Side-chain swaps in a minibinder for a YhcG N-terminal domain protein

The binder covered a long, mostly helical surface of a YhcG N-terminal domain-containing protein from Bacteroidota. Leucines, isoleucines and phenylalanines formed a hydrophobic strip there, bordered by charged residues and leading into a more polar patch. The binder, 77 residues long, lay against it with two helices.

Target sequence: MIILFSDMDKMELSKSDNQLFGKIADLLNEARTFIVKNVNQTIVLTYFEIGKLIVEEEQEGKERAEYGKSVLKELSQKLTNEFGKGYSVYNLERMRNFHLVFKNRIDETEKSASVMRKSEEEKSASPMRKIDSPFNLSWTHYLQLIKIENEEERNFYEIEAMNNNWSVRELERQ

Starting binder: SPLKAHLRRFLGPPYPDLLRRVNEGIAELERRRREMAEAGDDNQEVADRIAQNLSDLREVRAQLQAPAAFARAVLAQ

A model of the two together, with the target as the first chain:
Amino acid sequence: MIILFSDMDKMELSKSDNQLFGKIADLLNEARTFIVKNVNQTIVLTYFEIGKLIVEEEQEGKERAEYGKSVLKELSQKLTNEFGKGYSVYNLERMRNFHLVFKNRIDETEKSASVMRKSEEEKSASPMRKIDSPFNLSWTHYLQLIKIENEEERNFYEIEAMNNNWSVRELERQ
Amino acid sequence: SPLKAHLRRFLGPPYPDLLRRVNEGIAELERRRREMAEAGDDNQEVADRIAQNLSDLREVRAQLQAPAAFARAVLAQ
């Protein structure tokens, strides 16, 4: 009697509600995956752009005979005042170096996209891996990768980290 | 700019659809909670799971909306 009463309560309460909770769990997993990927890409691309601005300001200073001015110190002060911590001169140097290492990838990507638009690329069915961003790892992964001077070796480890979902610690051991 | 291209892609179809489904999930859980209250259903396990799922969905909603606000601000420049 007690067993039958408990079984009926489980079946009546669990079926419809379990379907609802399962649906919500799937939605939460999807949302969290999307957030992690897009936040990482936003951070990395923002830092790439900051690095670009630093390089451009240094070049402009040389052309105007104002060479010797500390671009990084001025920018660090402005960004820290507006956005808070995280924009030390040290961190801006890492963003500058990241831009210099990877600027050619961006130039080649823009060149390839332009060529595709000028040809009949809408009809192309590509079996190649779909890459939706030039940078698909976290900022801390790229900080490890820029320590590798050889471009072919650096690209190899970037691809391995992506394909095997390496943590930063795993990338460091390799 | 690769950043602007990424932000335009982020605000494209995947983001609005996901945000819509998150809002729908919140509304569905709120509706289920009201149904329990109106029926006098005091099943604590179901009530606790609804509360937890609402908290989680509202958290991810905030985490989706903050980057979208940043994206719109950058693209307005």
């Amino acid at each position: 009697m007690i067993i039958l009463f408990s079984d009926m309560d489980k079946m009546e309460l669990s079926k419809s509600d379990n379907q609802l909770f399962g649906k919500i769990a799937d939605l939460l997993n999807e949302a969290r995956t999307f957030i992690v990927k897009n936040v990482n890409q936003t951070i990395v691309l923002t830092y790439f752009e900051i690095g670009k601005l630093i390089v451009e300001e240094e070049q402009e200073g040389k052309e105007r005979a104002e060479y010797g001015k500390s671009v990084l110190k001025e920018l660090s002060q402005k960004l820290t005042n507006e956005f808070g911590k995280g924009y030390s001169v040290y961190n801006l140097e890492r963003m500058r170096n990241f831009h210099l290492v990877f600027k050619n990838r961006i130039d080649e990507t823009e060149k390839s996209a332009s060529v595709m638009r000028k040809s009949e690329e809408e009809k192309s069915a590509s079996p190649m891996r779909k890459i939706d961003s030039p940078f698909n790892l976290s900022w801390t992964h790229y900080l490890q990768l820029i320590k590798i001077e050889n471009e072919e070796e650096r690209n190899f480890y970037e691809i391995e980290a992506m394909n095997n979902n390496w943590s930063v610690r795993e990338l460091e051991r390799q | 700019s690769p950043l602007k291209a990424h932000l335009r892609r982020f605000l494209g179809p995947p983001y609005p659809d996901l945000l819509r489904r998150v809002n729908e999930g919140i509304a569905e859980l709120e509706r289920r909670r009201r149904e329990m209250a109106e029926a006098g259903d005091d099943n604590q396990e179901v009530a606790d799971r609804i509360a937890q799922n609402l908290s989680d969905l509202r958290e991810v909603r905030a985490q989706l909306q903050a980057p979208a606000a940043f994206a719109r601000a950058v693209l307005a420049q």

All structures and all shifts in binding described here were computed, and none was checked by measurement. Each candidate was made from the parent, meaning the best design up to that point, and compared with it. Swaps were carried forward only when a candidate became the new parent.

Candidate 1 carried R32Y, and what the swap was predicted to do to binding was leave it about as it was. On the binder's first helix, Arg32 had formed a salt bridge with target Asp17 and rested against target Leu20. Tyrosine kept both partners, with a hydrogen bond replacing the bridge, so the charge seemed dispensable.

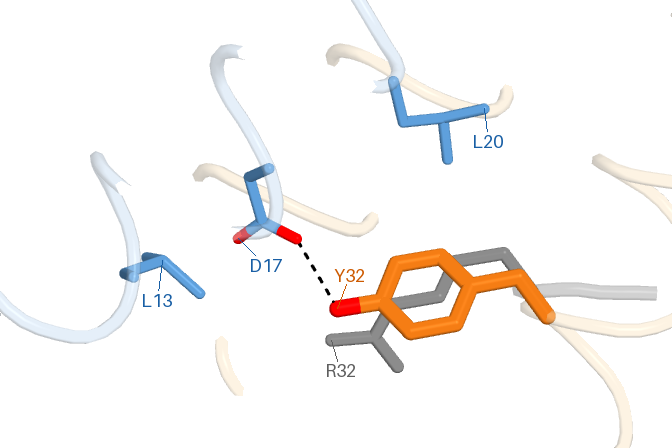
R32Y beside target Leu13, Asp17 and Leu20, with the old side chain gray, the new one orange and target residues blue. Only one of the repeated predictions is pictured each time, with dashes for its possible hydrogen bonds; the description keeps to bonds found in a majority of the models.

For candidate 2, the I50F variant, the computed affinity held roughly steady. Isoleucine and phenylalanine both met target Phe21 from the second helix, while binder Arg32 lost touch with target Leu20. The aromatic ring alone brought no evident advantage.

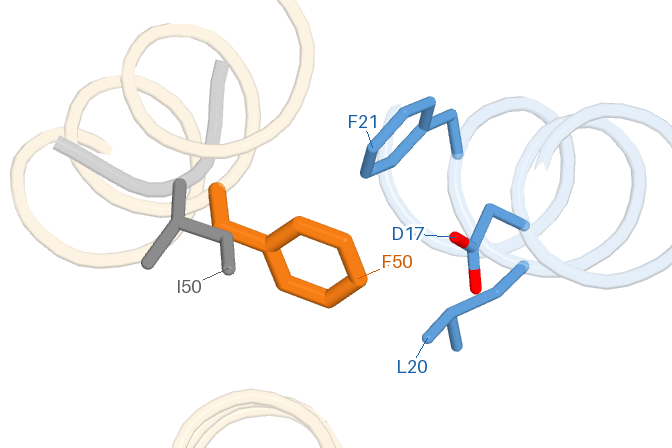
I50F with target Asp17, Leu20 and Phe21.

Note on candidate 3: V60I was expected to leave the complex essentially unchanged. Valine on the second helix had touched target Leu28 and Ile35, whereas isoleucine kept only Ile35. A slightly larger hydrophobic residue appeared tolerable here.

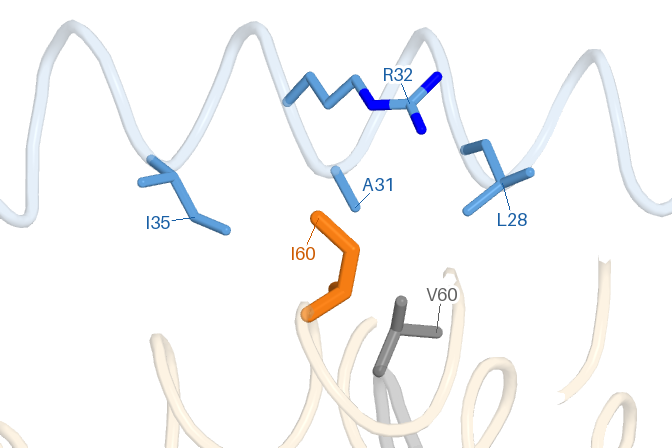
V60I among target Leu28, Ala31, Arg32 and Ile35.

Should V22D, D56E and L64N be made together, as in candidate 4, recognition of the target was predicted to deteriorate. The binder shifted, and its residue 22 moved from target Leu27 to Leu28. Binder Glu56 lost the aspartate's contact with target Leu28 and its salt bridge to target Arg32. Binder Asn64 gave up target Phe34, kept Ile35, touched Arg32 and hydrogen-bonded to the Leu28 backbone. Polar groups on the hydrophobic strip were a plausible cost, though no swap was isolated.

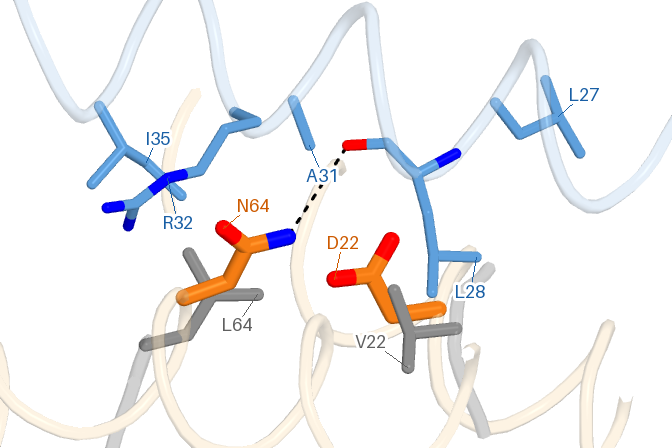
L64N and V22D, the old binder laid onto the new pose, with target Leu27, Leu28, Ala31, Arg32 and Ile35.

Comment on candidate 5, with F10W, Y15N and E28P: seemed not to matter for modelled binding. Along the first helix, Trp10 kept target Asn38 but lost Phe34, while binder Asn15 still met that ring. Binder Pro28 gave up a salt bridge to target Lys23 and only grazed Leu20. Binder His6, Arg32 and Leu57 also lost some packing. The contacts did not explain why so little changed.

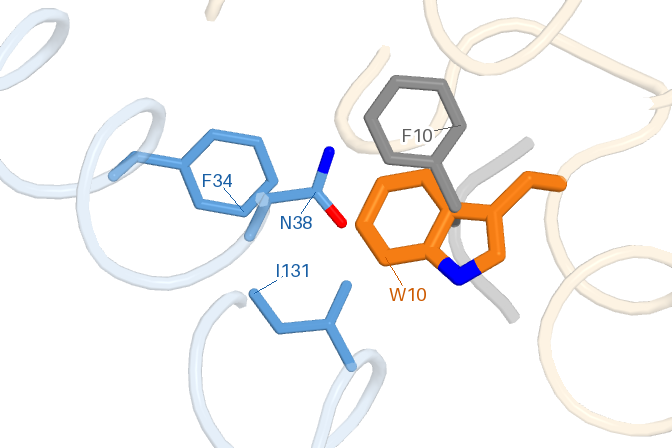
F10W, the old binder laid onto the new pose, with target Phe34, Asn38 and Ile131.

What P2A, P13E and I50F produced in candidate 6 was tighter predicted binding, and it became the parent. At the start of the first helix, Pro2 had rested on target Ile106; alanine only brushed that residue, along with Leu45, Glu49 and Pro134. Binder position 13 had no lasting target contact before or after. Binder Phe50 reached target Asp17 as well as Phe21. Elsewhere, binder Tyr15 left target Phe34, and binder Leu18 left target Glu30. Since I50F alone had been neutral, replacing the prolines may have helped the helix settle, but the credit belonged to the combination.

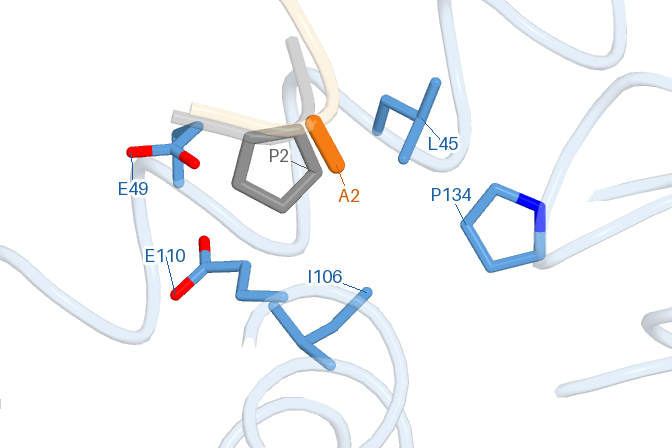
P2A near target Leu45, Glu49, Ile106, Glu110 and Pro134.

Candidate 7 combined H6L, R49W and F50M, and what they did to computed binding was weaken it. Binder His6 had hydrogen-bonded to target Asn38 and Thr42; leucine, unable to do so, kept only the packing against Gln41 and Leu45. On the second helix, Trp49 added target Ile24 to Phe21, and Met50 kept target Phe21 without Asp17. The missing hydrogen bonds in the polar patch were a likely cause, not tested separately.

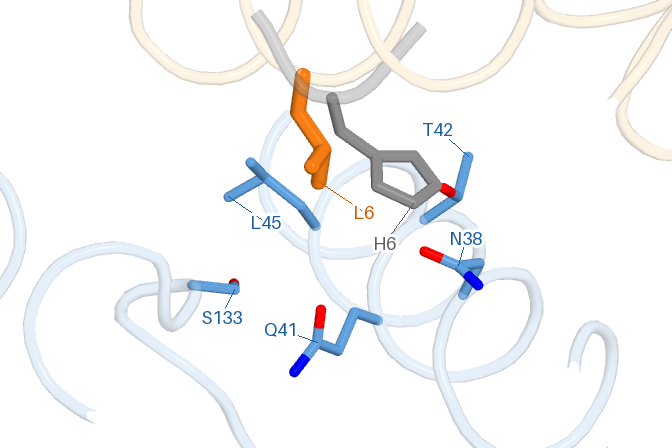
H6L with target Asn38, Gln41, Thr42, Leu45 and Ser133.

For candidate 8, carrying V22I, the predicted affinity stayed about level. This first-helix position lay against target Leu27 with either side chain, and binder Val60 picked up target Ala31. There was apparently room for an extra carbon, but no reward for it.

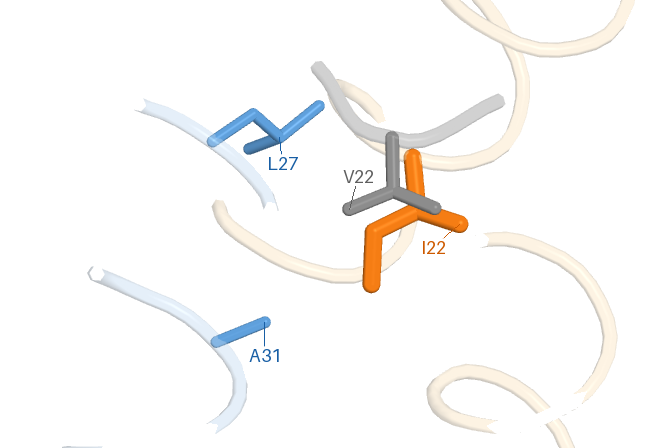
V22I beside target Leu27 and Ala31.

Note on candidate 9: F10W, R21V and V22F were expected to weaken the complex. Binder Trp10 kept its position's partners, adding target Ile131 and a hydrogen bond to Asn38. Binder Val21 stayed on target Leu27 but could not replace the arginine's salt bridge to Glu30. Binder Phe22 spread from target Leu27 onto Leu28 and Ala31, while binder Asp56 and Gln63 parted from target Arg32 and Ile35, respectively. The broken charge pairs may have outweighed the new packing.

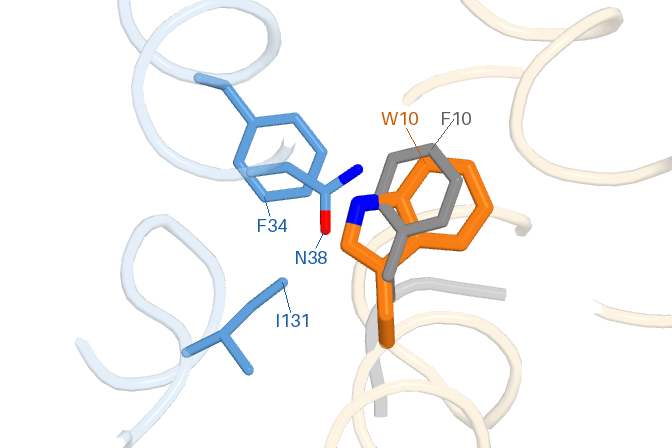
F10W with target Phe34, Asn38 and Ile131.

With L3V, L18Q and L57P made in candidate 10, recognition was predicted to deteriorate. Binder Val3 kept target Leu45 but lost Glu49, and binder Gln18 met target Ala31 and Phe34 as leucine had. Binder Leu57 had spanned target Ile24, Leu27 and Leu28; proline reached only Leu28. Binder Arg21 and Val22 also left target Leu27, though new contacts formed around target Thr42. Proline, lacking a backbone amide hydrogen, may have disturbed the second helix, but its share of the loss was unknown.

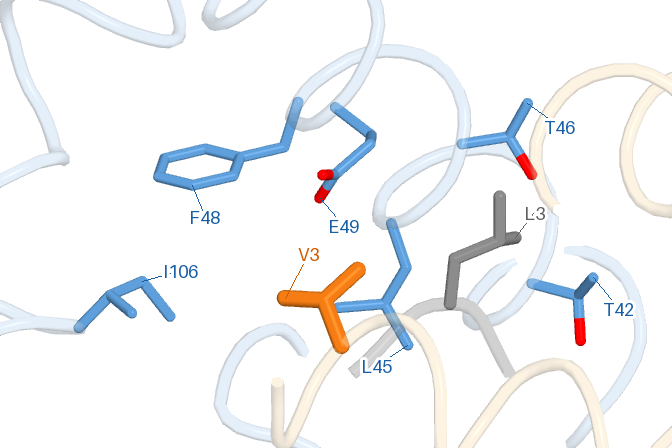
L3V with target Thr42, Leu45, Thr46, Phe48, Glu49 and Ile106.

Comment on candidate 11, with L7A, R9Q and F50I: seemed to hurt modelled binding. Binder position 7 lost its faint touch on target Thr42. Binder Arg9 had hydrogen-bonded to the backbone of Asp132 in a target loop, which the shorter glutamine only skimmed. Binder Ile50 kept target Phe21 and lost Asp17. Each swap shortened the binder's reach, and any could have contributed.

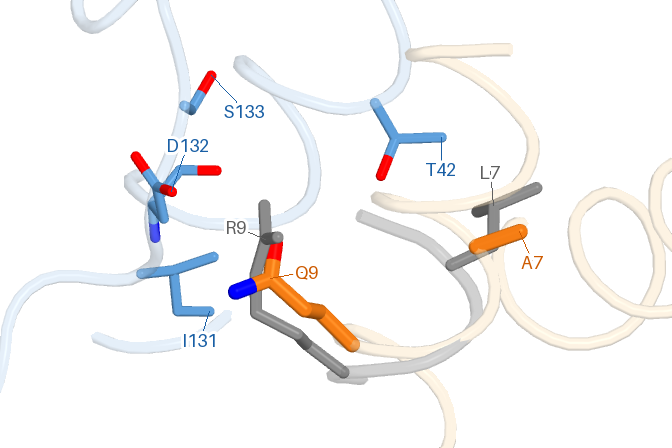
R9Q and L7A with target Thr42, Ile131, Asp132 and Ser133.

What V22Y produced in candidate 12 was far weaker predicted binding. Where valine had touched only target Leu27, tyrosine also covered Leu28 and Ala31 and hydrogen-bonded to the Leu27 backbone. Yet binder Asp56 lost its salt bridge to target Arg32, and binder Gln63 left target Ile35, just as in the candidate containing Phe22. A large ring here probably wedged the second helix away from the target.

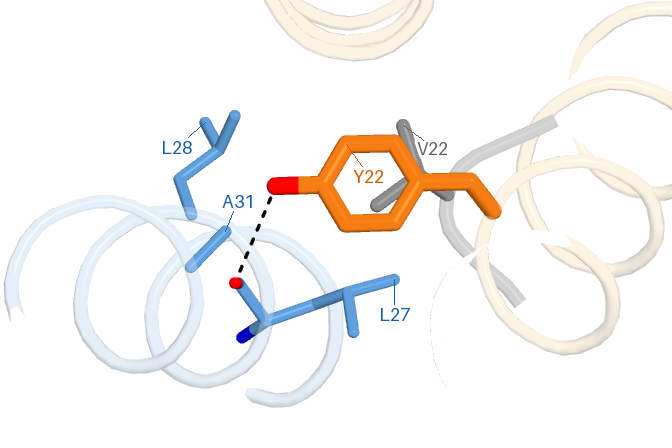
V22Y beside target Leu27, Leu28 and Ala31.

Candidate 13 carried L3V alone, and its computed effect was to weaken binding. Valine touched target Leu45 and Glu49 as leucine had, and binder Tyr15 and Leu18 regained their earlier contacts, so the contacts did not account for the decline. The shorter, beta-branched side chain may have fitted less closely or suited the helix less well.

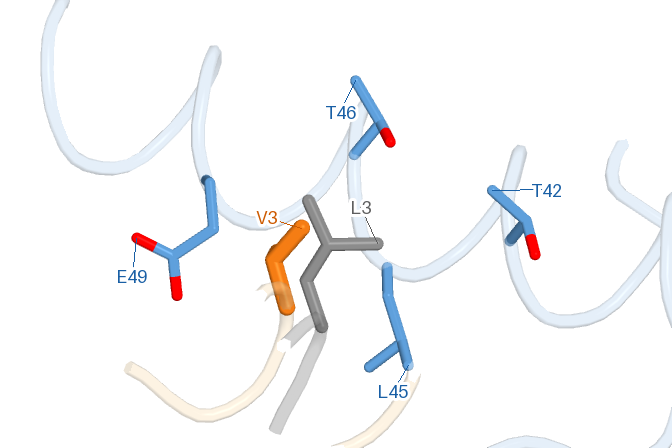
L3V with target Thr42, Leu45, Thr46 and Glu49.

For candidate 14, the L7R, L57M and Q63T variant, the predicted affinity declined. Binder Arg7 lost the leucine's light contact with target Thr42. Binder Met57 still spanned target Ile24, Leu27 and Leu28, and binder Thr63 still met target Ile35. Elsewhere, binder His6, Phe10 and Tyr15 gained contacts, but binder Pro14 left target Phe34 and binder Asp56 lost its salt bridge. The cost may have been indirect, and could not be pinned on one swap.

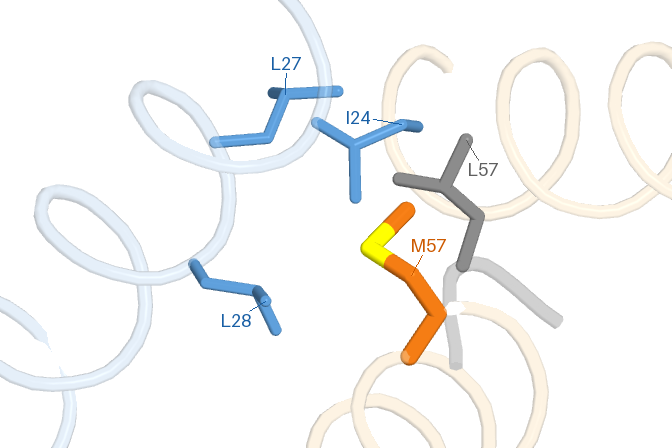
L57M among target Ile24, Leu27 and Leu28.

Note on candidate 15: F10M was expected to weaken the complex. Methionine met target Phe34 and Asn38 from the first helix, as phenylalanine had, so no lost partner explained the result. A rigid, flat ring plausibly suited the target's aromatic side chain better than a flexible thioether, consistent with tryptophan having been tolerated in candidate 5.

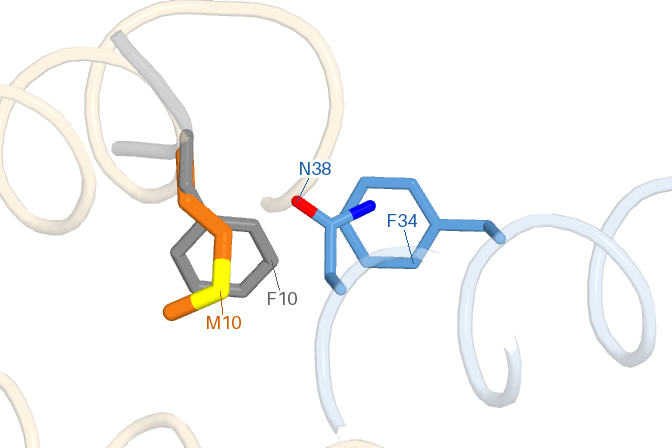
F10M beside target Phe34 and Asn38.

Should L64R be made, as in candidate 16, recognition was predicted to deteriorate sharply. Leucine on the second helix had covered target Phe34 and Ile35, while arginine kept only Ile35. Nearby, binder Val60 came off target Leu28 and binder Gln63 off target Ile35. A charge on this hydrophobic patch probably loosened that stretch of helix, in keeping with the decline of the candidate containing polar Asn64.

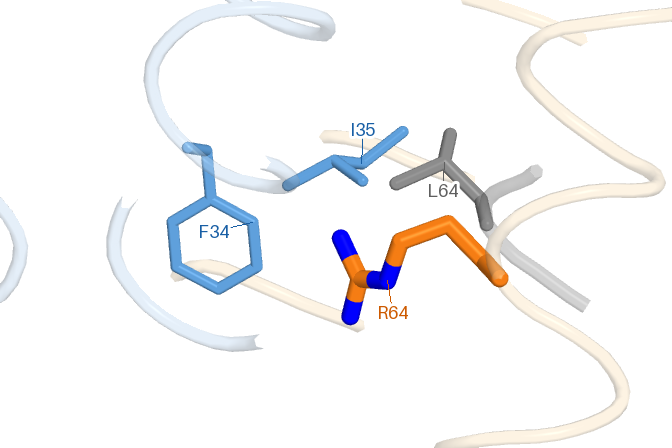
L64R beside target Phe34 and Ile35.

Comment on candidate 17, with L3I: seemed to hurt modelled binding. Isoleucine only grazed target Leu45 and Glu49, where leucine had sat closely, and binder His6 lost target Gln41. Gains at binder Phe10, Tyr15 and Leu18 did not compensate. Together with L3V, this suggested that branching next to the backbone was a poor fit at position 3.

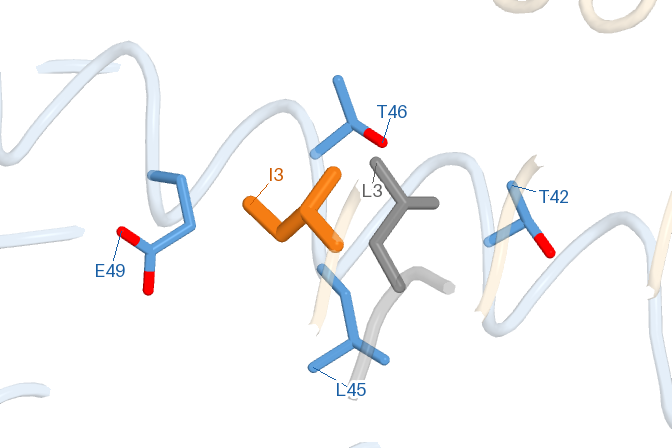
L3I with target Thr42, Leu45, Thr46 and Glu49.

What P14E produced in candidate 18 was tighter predicted binding, and it became the parent. Glutamate lay against target Phe34 as proline had. Binder Ala2 settled onto target Ile106, and binder Gln63 left target Ile35. No new salt bridge appeared, so the gain may have come from freeing the first helix of a proline, although the contacts did not establish that.

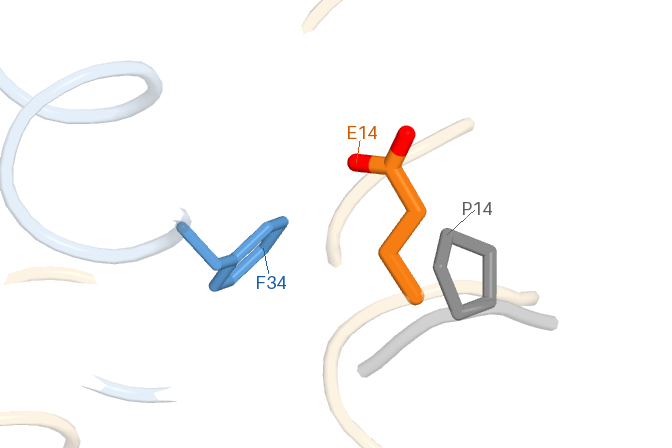
P14E beside target Phe34.

Candidate 18 was the best design overall. It carried P2A, P13E, P14E and I50F, was predicted to bind far better than the starting binder, and had a confidently modelled interface.

Final binder: SALKAHLRRFLGEEYPDLLRRVNEGIAELERRRREMAEAGDDNQEVADRFAQNLSDLREVRAQLQAPAAFARAVLAQ

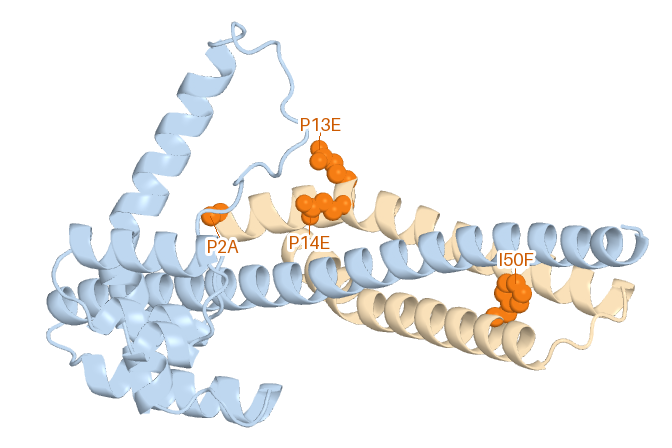
The whole final complex, with the target pale blue, the binder pale orange and the side chains that differ from the start as orange spheres.

The predictions favored hydrophobic cover for the target's strip: binder Leu29 on target Leu20 and Ile24, binder Phe50 on target Phe21, binder Leu57 across target Ile24, Leu27 and Leu28, and binder Leu18 and Val60 around target Ala31. Single swaps gave the clearest preferences, namely leucine at binder position 64 against target Phe34 and Ile35, phenylalanine over methionine at 10, leucine over valine or isoleucine at 3, and a compact valine or isoleucine at 22.

Around that core, the favored design kept hydrogen bonds from binder His6 to target Asn38 and Thr42, and salt bridges from binder Arg21, Glu28, Arg32 and Asp56 to target Glu30, Lys23, Asp17 and Arg32, respectively. The bridges from binder positions 28 and 32 seemed dispensable, whereas those from 21 and 56 were lost only in candidates predicted to bind worse. Both improvements removed proline from the first helix. The predictions argued against a large ring at binder position 22, a charged or polar residue at 64 and beta-branching at 3, and less certainly against proline at 57 or the loss of hydrogen bonding at 6.